# Editing a nanobody against a Fibrobacter DUF4258 protein

The target is a DUF4258 domain-containing protein from an unclassified Fibrobacter, and the sequence used may be just one domain of it.

Target sequence: MNITDHAADQMKKRGFTAEMLGKLVKGRYWLKLSPQRKDRYLITGFVDGKWWTVVTEKDLYTMVTVRRAHASEIEGD

Starting nanobody (VHH): EVQLVESGGGVVQPGGSLRLSCVASRIGGRILGLAWYRQTPGNQRDWLATIISSGTTSYADSVKGRFTVSRDNAKNTVYLQMNSLRPEDTALYYCRDASGDYWGQGTLVTVSS

Predicted complex (target, then binder):
Amino acid sequence: MNITDHAADQMKKRGFTAEMLGKLVKGRYWLKLSPQRKDRYLITGFVDGKWWTVVTEKDLYTMVTVRRAHASEIEGD
Amino acid sequence: EVQLVESGGGVVQPGGSLRLSCVASRIGGRILGLAWYRQTPGNQRDWLATIISSGTTSYADSVKGRFTVSRDNAKNTVYLQMNSLRPEDTALYYCRDASGDYWGQGTLVTVSS
């Protein structure tokens, strides 16, 4: 993934590492269009005991941010 | 493991059409999203189009209205239909999912008179 400066800052702030990103995208994940931002996609997976959501641009490759997953994101679909 | 093979490239005249294919599989799971890119020598890869399993699509402004991405879930295949081709569409075309670490070989499209 291409990690933006903002995404790198959020990774450091939230303790989400590049190794964890690799586990997330190579594991089982859910993918949907952001309900709030039509120019964003959400990739949600379970990594190191917690649910995380990676937010990307429309290319599925440019990481905009990362955060703990919302409950609706964990249910799949 | 994800296996991605691009095909369908070739030589066409300006104004022509091509249909690219990306055969994608994920052993032990379903493929949730695929994106198409292209690259010319000396330049970074440009994103063109995305399709996800729900059928949602996104397009770069440069190809909107000329390119259409679609999927055939029964064949685990994603297509890129390219119409009204121009010489500036000449590039190496790639498909990719979010899990990919490396770019494949791609499929070459040459648009020349």

All structures and outcomes here are computed, and none has been measured. Residues are numbered sequentially along each chain, without an antibody numbering scheme.

The starting binder sits across a target strand and its neighbouring loops. Its CDR2 meets the target's Leu31, Lys32, Leu33, Tyr41, Lys58 and Leu60, while its framework residues Tyr37 and Trp47 rest against the target's Asp59. CDR1 touches the target's Tyr29, and CDR3 reaches the target's Lys26 and Tyr61.

Each variant is built on, and compared with, the working design, meaning the strongest predicted binder up to that point. Edits always refer to the binder.

## 1. T56S+S99Y

The binder's Thr56, in CDR2, leans on the target's Leu33. Its Ser99, in CDR3, grazes the target's Val25, Lys26 and Tyr29.

Computed binding goes down, and the working design stays. Serine keeps the Leu33 contact, tyrosine lies against Val25 and Tyr29, and other contacts form nearby. These apparent gains leave the decline unexplained.

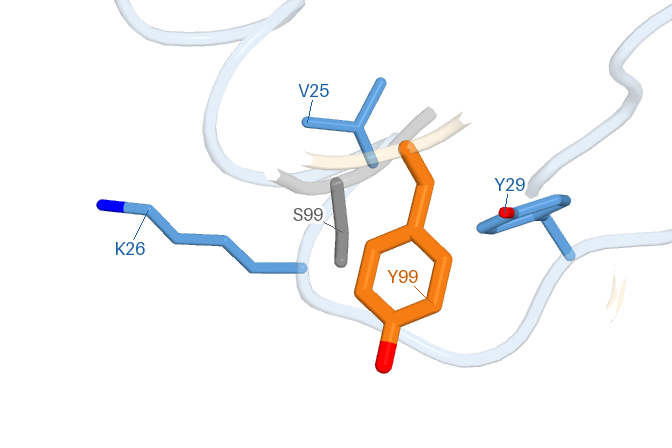
S99Y beside the target's Val25, Lys26 and Tyr29, with the old side chain gray, the new one orange and target residues blue. These views use one predicted model apiece and draw its polar contacts as dashes; the text counts only contacts that most of the models share.

## 2. G33T+S58G

The binder's Gly33, in CDR1, brushes the target's Leu31 and Leu60. Its Ser58, in CDR2, hydrogen-bonds to the target's Tyr41 and touches Lys58.

The pair is predicted to be severely damaging and is dropped. No reliable binding arrangement emerges. Threonine may crowd the leucines, and glycine lacks the hydroxyl that reached Tyr41, so either could be responsible.

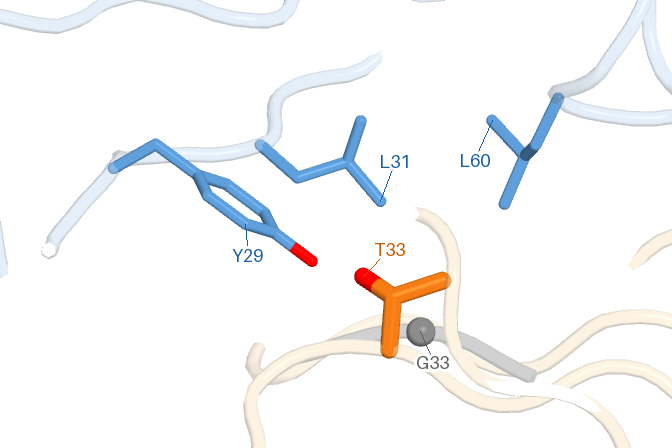
G33T with the target's Tyr29, Leu31 and Leu60.

## 3. L32P+L34M

Both edits lie in CDR1, where the binder's Leu32 rests on the target's Tyr29 and its Leu34 only skims the target's Leu60.

This variant is superior by the score and becomes the working design. Pro32 touches the target's Leu31 as well as Tyr29, Met34 stays marginal, and the binder's Ser99 settles against the target's Lys26. Proline's compact ring may suit this nonpolar patch and steady the loop, though methionine's share cannot be separated.

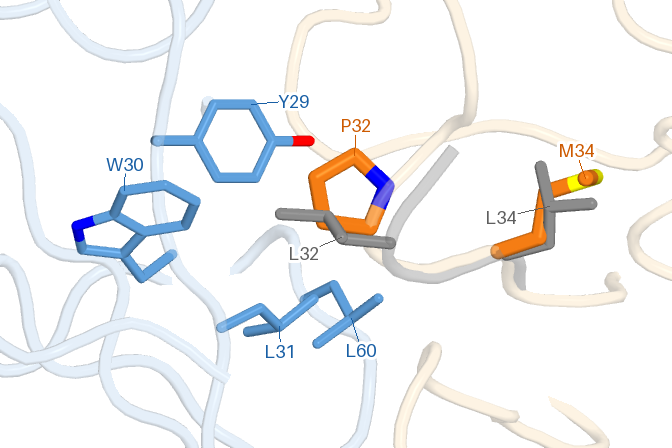
L32P+L34M near the target's Tyr29, Trp30, Leu31 and Leu60.

## 4. A98P+D101R

In CDR3, the binder's Ala98 lightly touches the target's Met1, Val25, Tyr29, Ile43 and Leu60. Its Asp101 forms a salt bridge with the target's Lys26.

Computed binding goes up, and both edits are carried forward. Pro98 nestles against Val25, Tyr29 and Ile43, and the binder's Arg96 gains a hydrogen bond to the target's Tyr61. Arg101 puts a positive charge near Lys26, which would normally be a cost. Better filling of the hydrophobic patch plausibly outweighs the lost salt bridge.

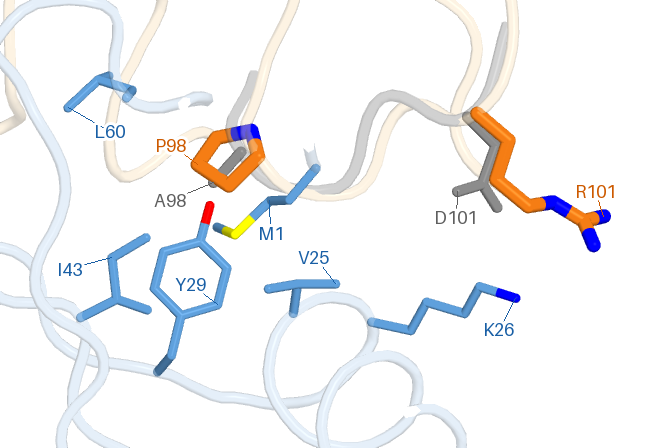
A98P+D101R among the target's Val25, Lys26, Tyr29 and Ile43.

## 5. G33A+R96A

The binder's Gly33 sits at the edge of the target's Leu31 and Leu60. Its Arg96 lies along the target's Tyr61 and hydrogen-bonds to it.

The variant is far inferior by the score and is set aside. Ala33 adds little, and Ala96 makes no lasting contact. The binder's Pro32, Pro98 and Ser99 each lose a contact too, although Pro98 picks up Leu60. Removing the arginine probably loosens the fit, but the added methyl at 33 may also interfere.

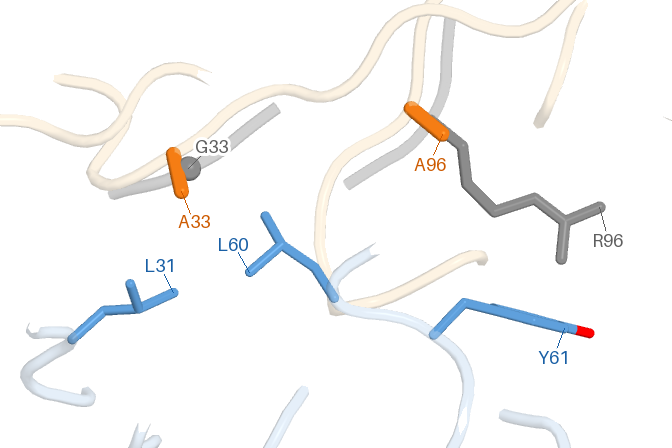
G33A+R96A with the target's Leu31, Leu60 and Tyr61.

## 6. S58A+S99K

The binder's Ser58 engages the target's Tyr41 and Lys58, while its Ser99 sits against the target's Val25 and Lys26.

Computed binding goes down steeply, so neither edit is kept. The model cannot place this binder with confidence. Alanine removes the hydrogen-bonding hydroxyl, and lysine brings a long, positive side chain near Lys26. Both are plausible liabilities.

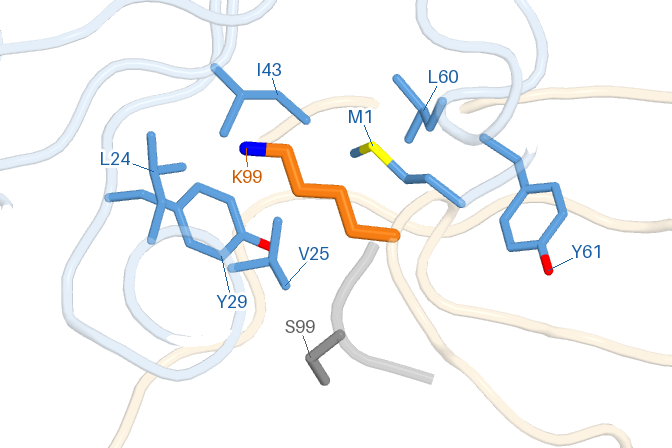
S99K laid onto the earlier pose, near the target's Met1, Val25, Tyr29 and Leu60.

## 7. T50L+R101I

The binder's Thr50, in CDR2, touches the target's Tyr41 and Leu60 and hydrogen-bonds to the backbone of its Lys58. The binder's Arg101 lies near the target's Lys26.

These edits are predicted to be very damaging and are discarded. Leu50 touches the same residues without the hydrogen bond, and Ile101 only grazes Lys26 and Tyr61. The binder's Thr56 and Ser58 lose their contacts, while its Gly100 gains a backbone hydrogen bond to Tyr61. The bulkier leucine may push CDR2 out of place, outweighing any relief of charge repulsion.

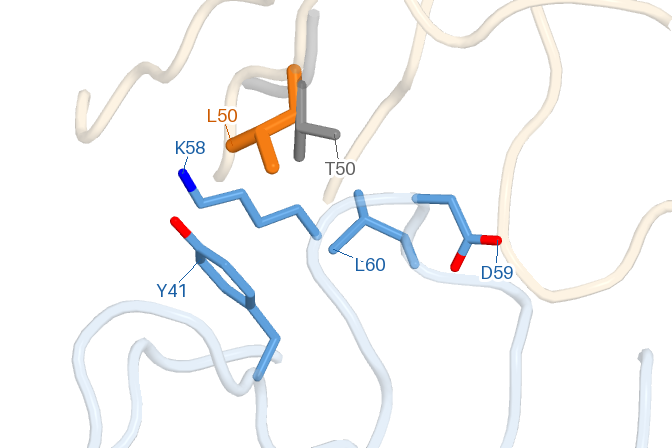
T50L beside the target's Tyr41, Lys58, Asp59 and Leu60.

## 8. T56V+S99V

Valine replaces the binder's Thr56, on the target's Leu33, and its Ser99, on the target's Val25 and Lys26.

By the score, the result is much inferior, and the working design holds. Val56 touches Leu33 and Tyr41. Val99 meets the target's Met1 and Val25 and forms a backbone hydrogen bond with Leu60. However, the binder's Pro98 trades Val25 and Ile43 for Leu60, suggesting that CDR3 has slid out of a better fit.

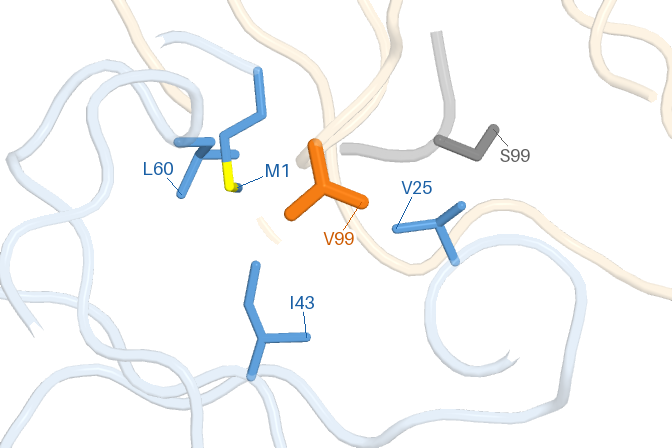
S99V with the old binder laid onto the new pose, among the target's Met1, Val25, Ile43 and Leu60.

## 9. P32F+T56I

The binder's Pro32 bridges the target's Tyr29 and Leu31, and its Thr56 contacts the target's Leu33.

There is a large drop in computed binding, and the variant is dropped. Ile56 retains Leu33, but Phe32 touches only Tyr29. The binder's Arg96 loses its hydrogen bond to the target's Tyr61, and its Arg30 approaches the target's like-charged Arg28. Losing proline may reshape CDR1, though isoleucine could contribute to the decline.

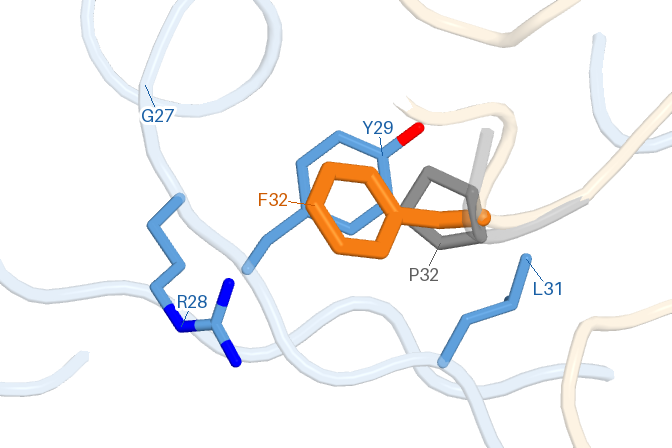
P32F near the target's Gly27, Arg28, Tyr29 and Leu31.

## 10. I52P+S58A

Within CDR2, the binder's Ile52 covers the target's Leu31, Lys32 and Tyr41, and its Ser58 hydrogen-bonds to that same tyrosine.

The combination is predicted to be highly damaging and goes no further. The model finds no dependable docking. Proline offers less hydrophobic surface and may distort the backbone, while alanine again removes the hydroxyl, so both edits could weaken the hold on Tyr41.

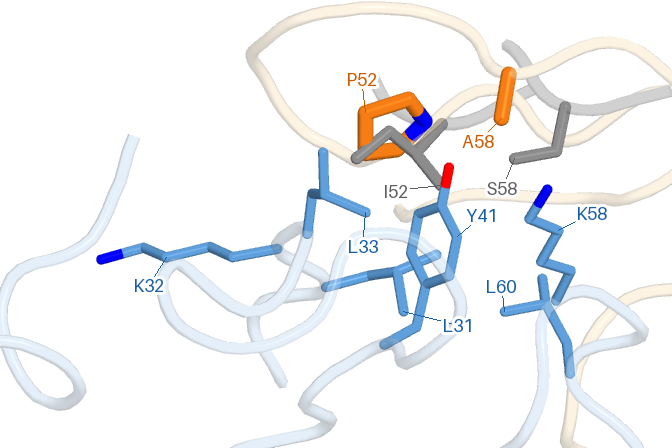
I52P+S58A facing the target's Leu31, Lys32, Tyr41 and Lys58.

## 11. A35Y+T56W

The binder's Ala35, in CDR1, just reaches the target's Asp59, and its Thr56 rests on the target's Leu33.

Computed binding goes down sharply, leaving the working design unchanged. The complex has no trustworthy geometry. Large aromatic rings in place of small side chains may simply not fit, though which matters more is unknown.

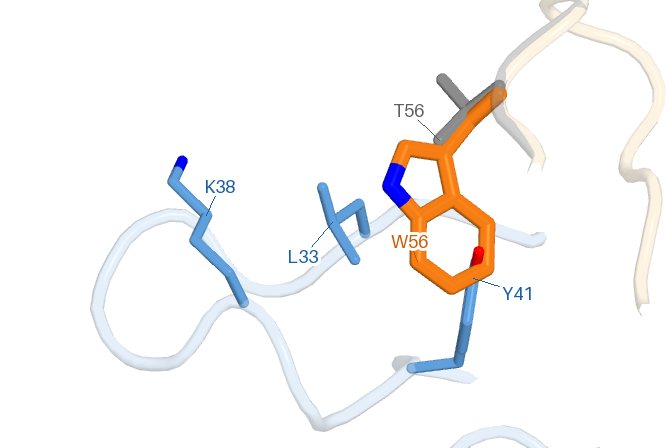
T56W laid onto the earlier pose, beside the target's Leu33, Lys38 and Tyr41.

## 12. P32R+S99R

Arginine replaces the binder's Pro32, against the target's Tyr29 and Leu31, and its Ser99, against the target's Val25 and Lys26.

This variant is inferior by the score and is not kept. Arg32 touches the target's Tyr29 and Trp30 and hydrogen-bonds to the Tyr29 backbone, but gives up Leu31 and sits near the target's Arg28. Arg99 lies on Val25 and Tyr29, and the binder's Arg96 loses its hydrogen bond. Repulsion and the lost contacts may outweigh the additions.

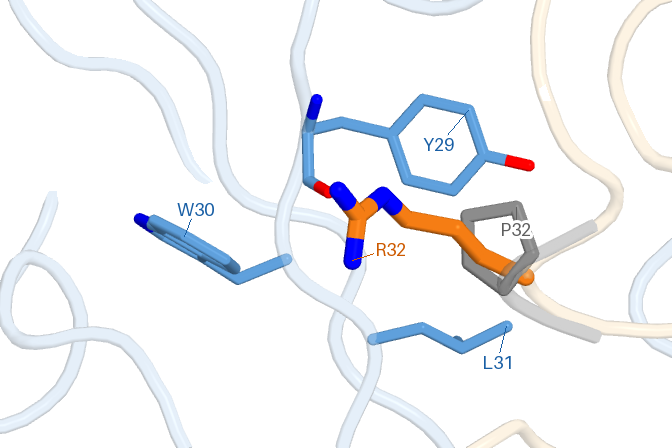
P32R with the target's Tyr29, Trp30 and Leu31.

## 13. S53R+G100A

The binder's Ser53, in CDR2, has no persistent contact with the target. Its Gly100, in CDR3, brushes the target's Tyr61.

The pair is predicted to be advantageous and joins the working design. Arg53 only grazes the target's Asp77, and Ala100 makes no stable contact. Meanwhile, the binder's Arg30 now lies against the target's Trp30 and hydrogen-bonds to the backbone of Tyr29. The benefit may be indirect, through loop positioning or a loose attraction to Asp77.

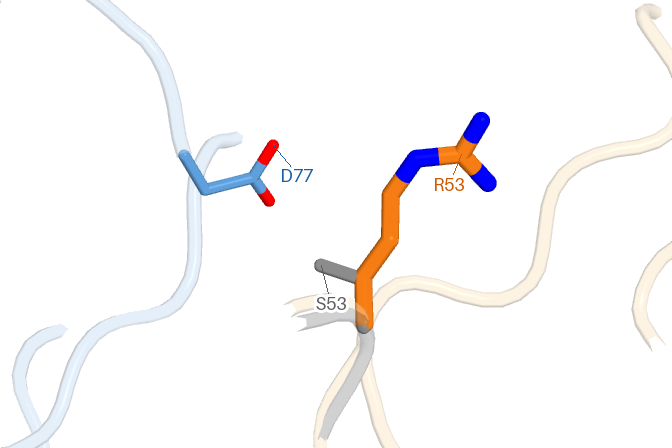
S53R near the target's Asp77.

## 14. G33M+T56F

The binder's Gly33 skims the target's Leu31 and Leu60, while its Thr56 touches the target's Leu33.

The score rates this variant as greatly inferior, and it is abandoned. Its placement on the target is uncertain. Both new side chains are hydrophobic like the leucines they would face, but there may be too little room for them.

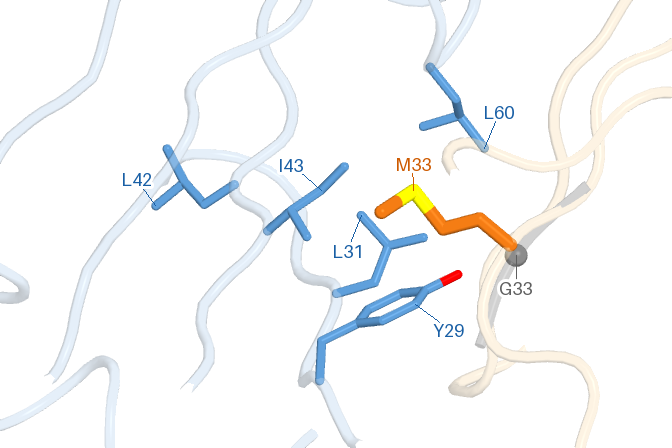
G33M laid onto the earlier pose, among the target's Tyr29, Leu31, Ile43 and Leu60.

## 15. P32I+T50D

The binder's Pro32 contacts the target's Tyr29 and Leu31. Its Thr50 sits against the target's Tyr41 and Leu60, hydrogen-bonded to the Lys58 backbone.

A steep fall in computed binding rules the pair out. No credible complex is modelled. Aspartate would press a charge against nonpolar surface close to the target's Asp59, and isoleucine removes proline's backbone restraint. Either might disrupt the fit.

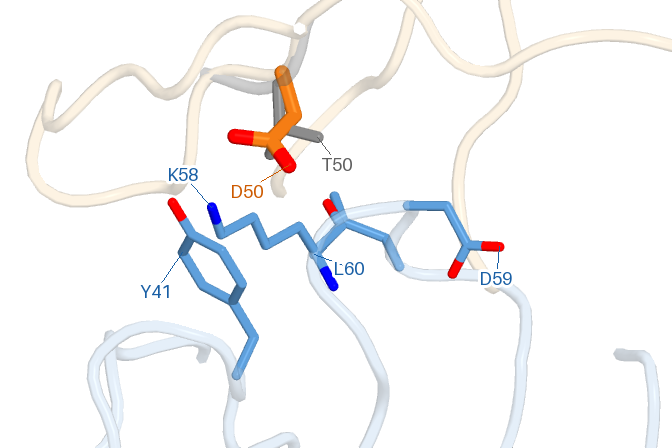
T50D laid onto the earlier pose, near the target's Tyr41, Lys58, Asp59 and Leu60.

## 16. G33S+T56I

Serine replaces the binder's Gly33, beside the target's Leu31 and Leu60, and isoleucine replaces its Thr56, on the target's Leu33.

The change is predicted to be strongly damaging and is not adopted. Both positions keep their contacts, but the binder's Arg30 loses its hold on the target's Tyr29 and Trp30, along with a salt bridge to Asp77. Glycine may permit a CDR1 shape that other residues disfavor, although the isoleucine cannot be cleared.

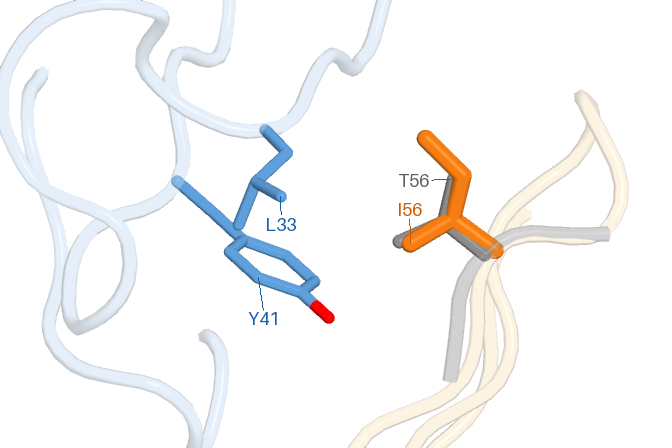
T56I beside the target's Leu33 and Tyr41.

## The final design and what the target wants

The best design overall is variant 13, carrying L32P+L34M+S53R+A98P+G100A+D101R. It is far superior to the start by the score, with a confidently predicted interface.

Final sequence: EVQLVESGGGVVQPGGSLRLSCVASRIGGRIPGMAWYRQTPGNQRDWLATIIRSGTTSYADSVKGRFTVSRDNAKNTVYLQMNSLRPEDTALYYCRDPSARYWGQGTLVTVSS

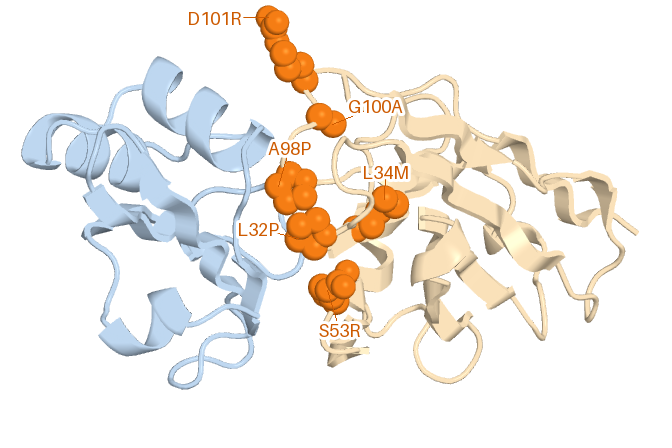
The final complex, with the target pale blue, the binder pale orange and side chains that differ from the start as orange spheres.

Because edits came in pairs, preferences at single positions are inferences. The predictions favor compact, nonpolar rings on the target's hydrophobic surface: the binder's Pro32 on Tyr29 and Leu31, and its Pro98 on Val25, Tyr29 and Ile43.

Around the target's Tyr41 and Lys58, they favor small hydroxyl-bearing residues at binder positions 50 and 58, with hydrophobic Ile52 alongside. Every variant lacking Ser58 loses a reliable modelled placement. The binder's Tyr37 and Trp47, never edited, cover the target's Asp59.

At the edges, the favored design uses the binder's Arg96 to hold the target's Tyr61, and its Arg30 to engage the target's Tyr29, Trp30 and Asp77. Its Arg26 hydrogen-bonds to the backbone of the target's Gly27. The original salt bridge to the target's Lys26 appears dispensable.

The predictions argue against adding bulk at the binder's Gly33 or Ser99, replacing its Thr56, or putting leucine or aspartate at its position 50. On this target, extra contacts seem worthwhile only when they leave the surrounding fit intact.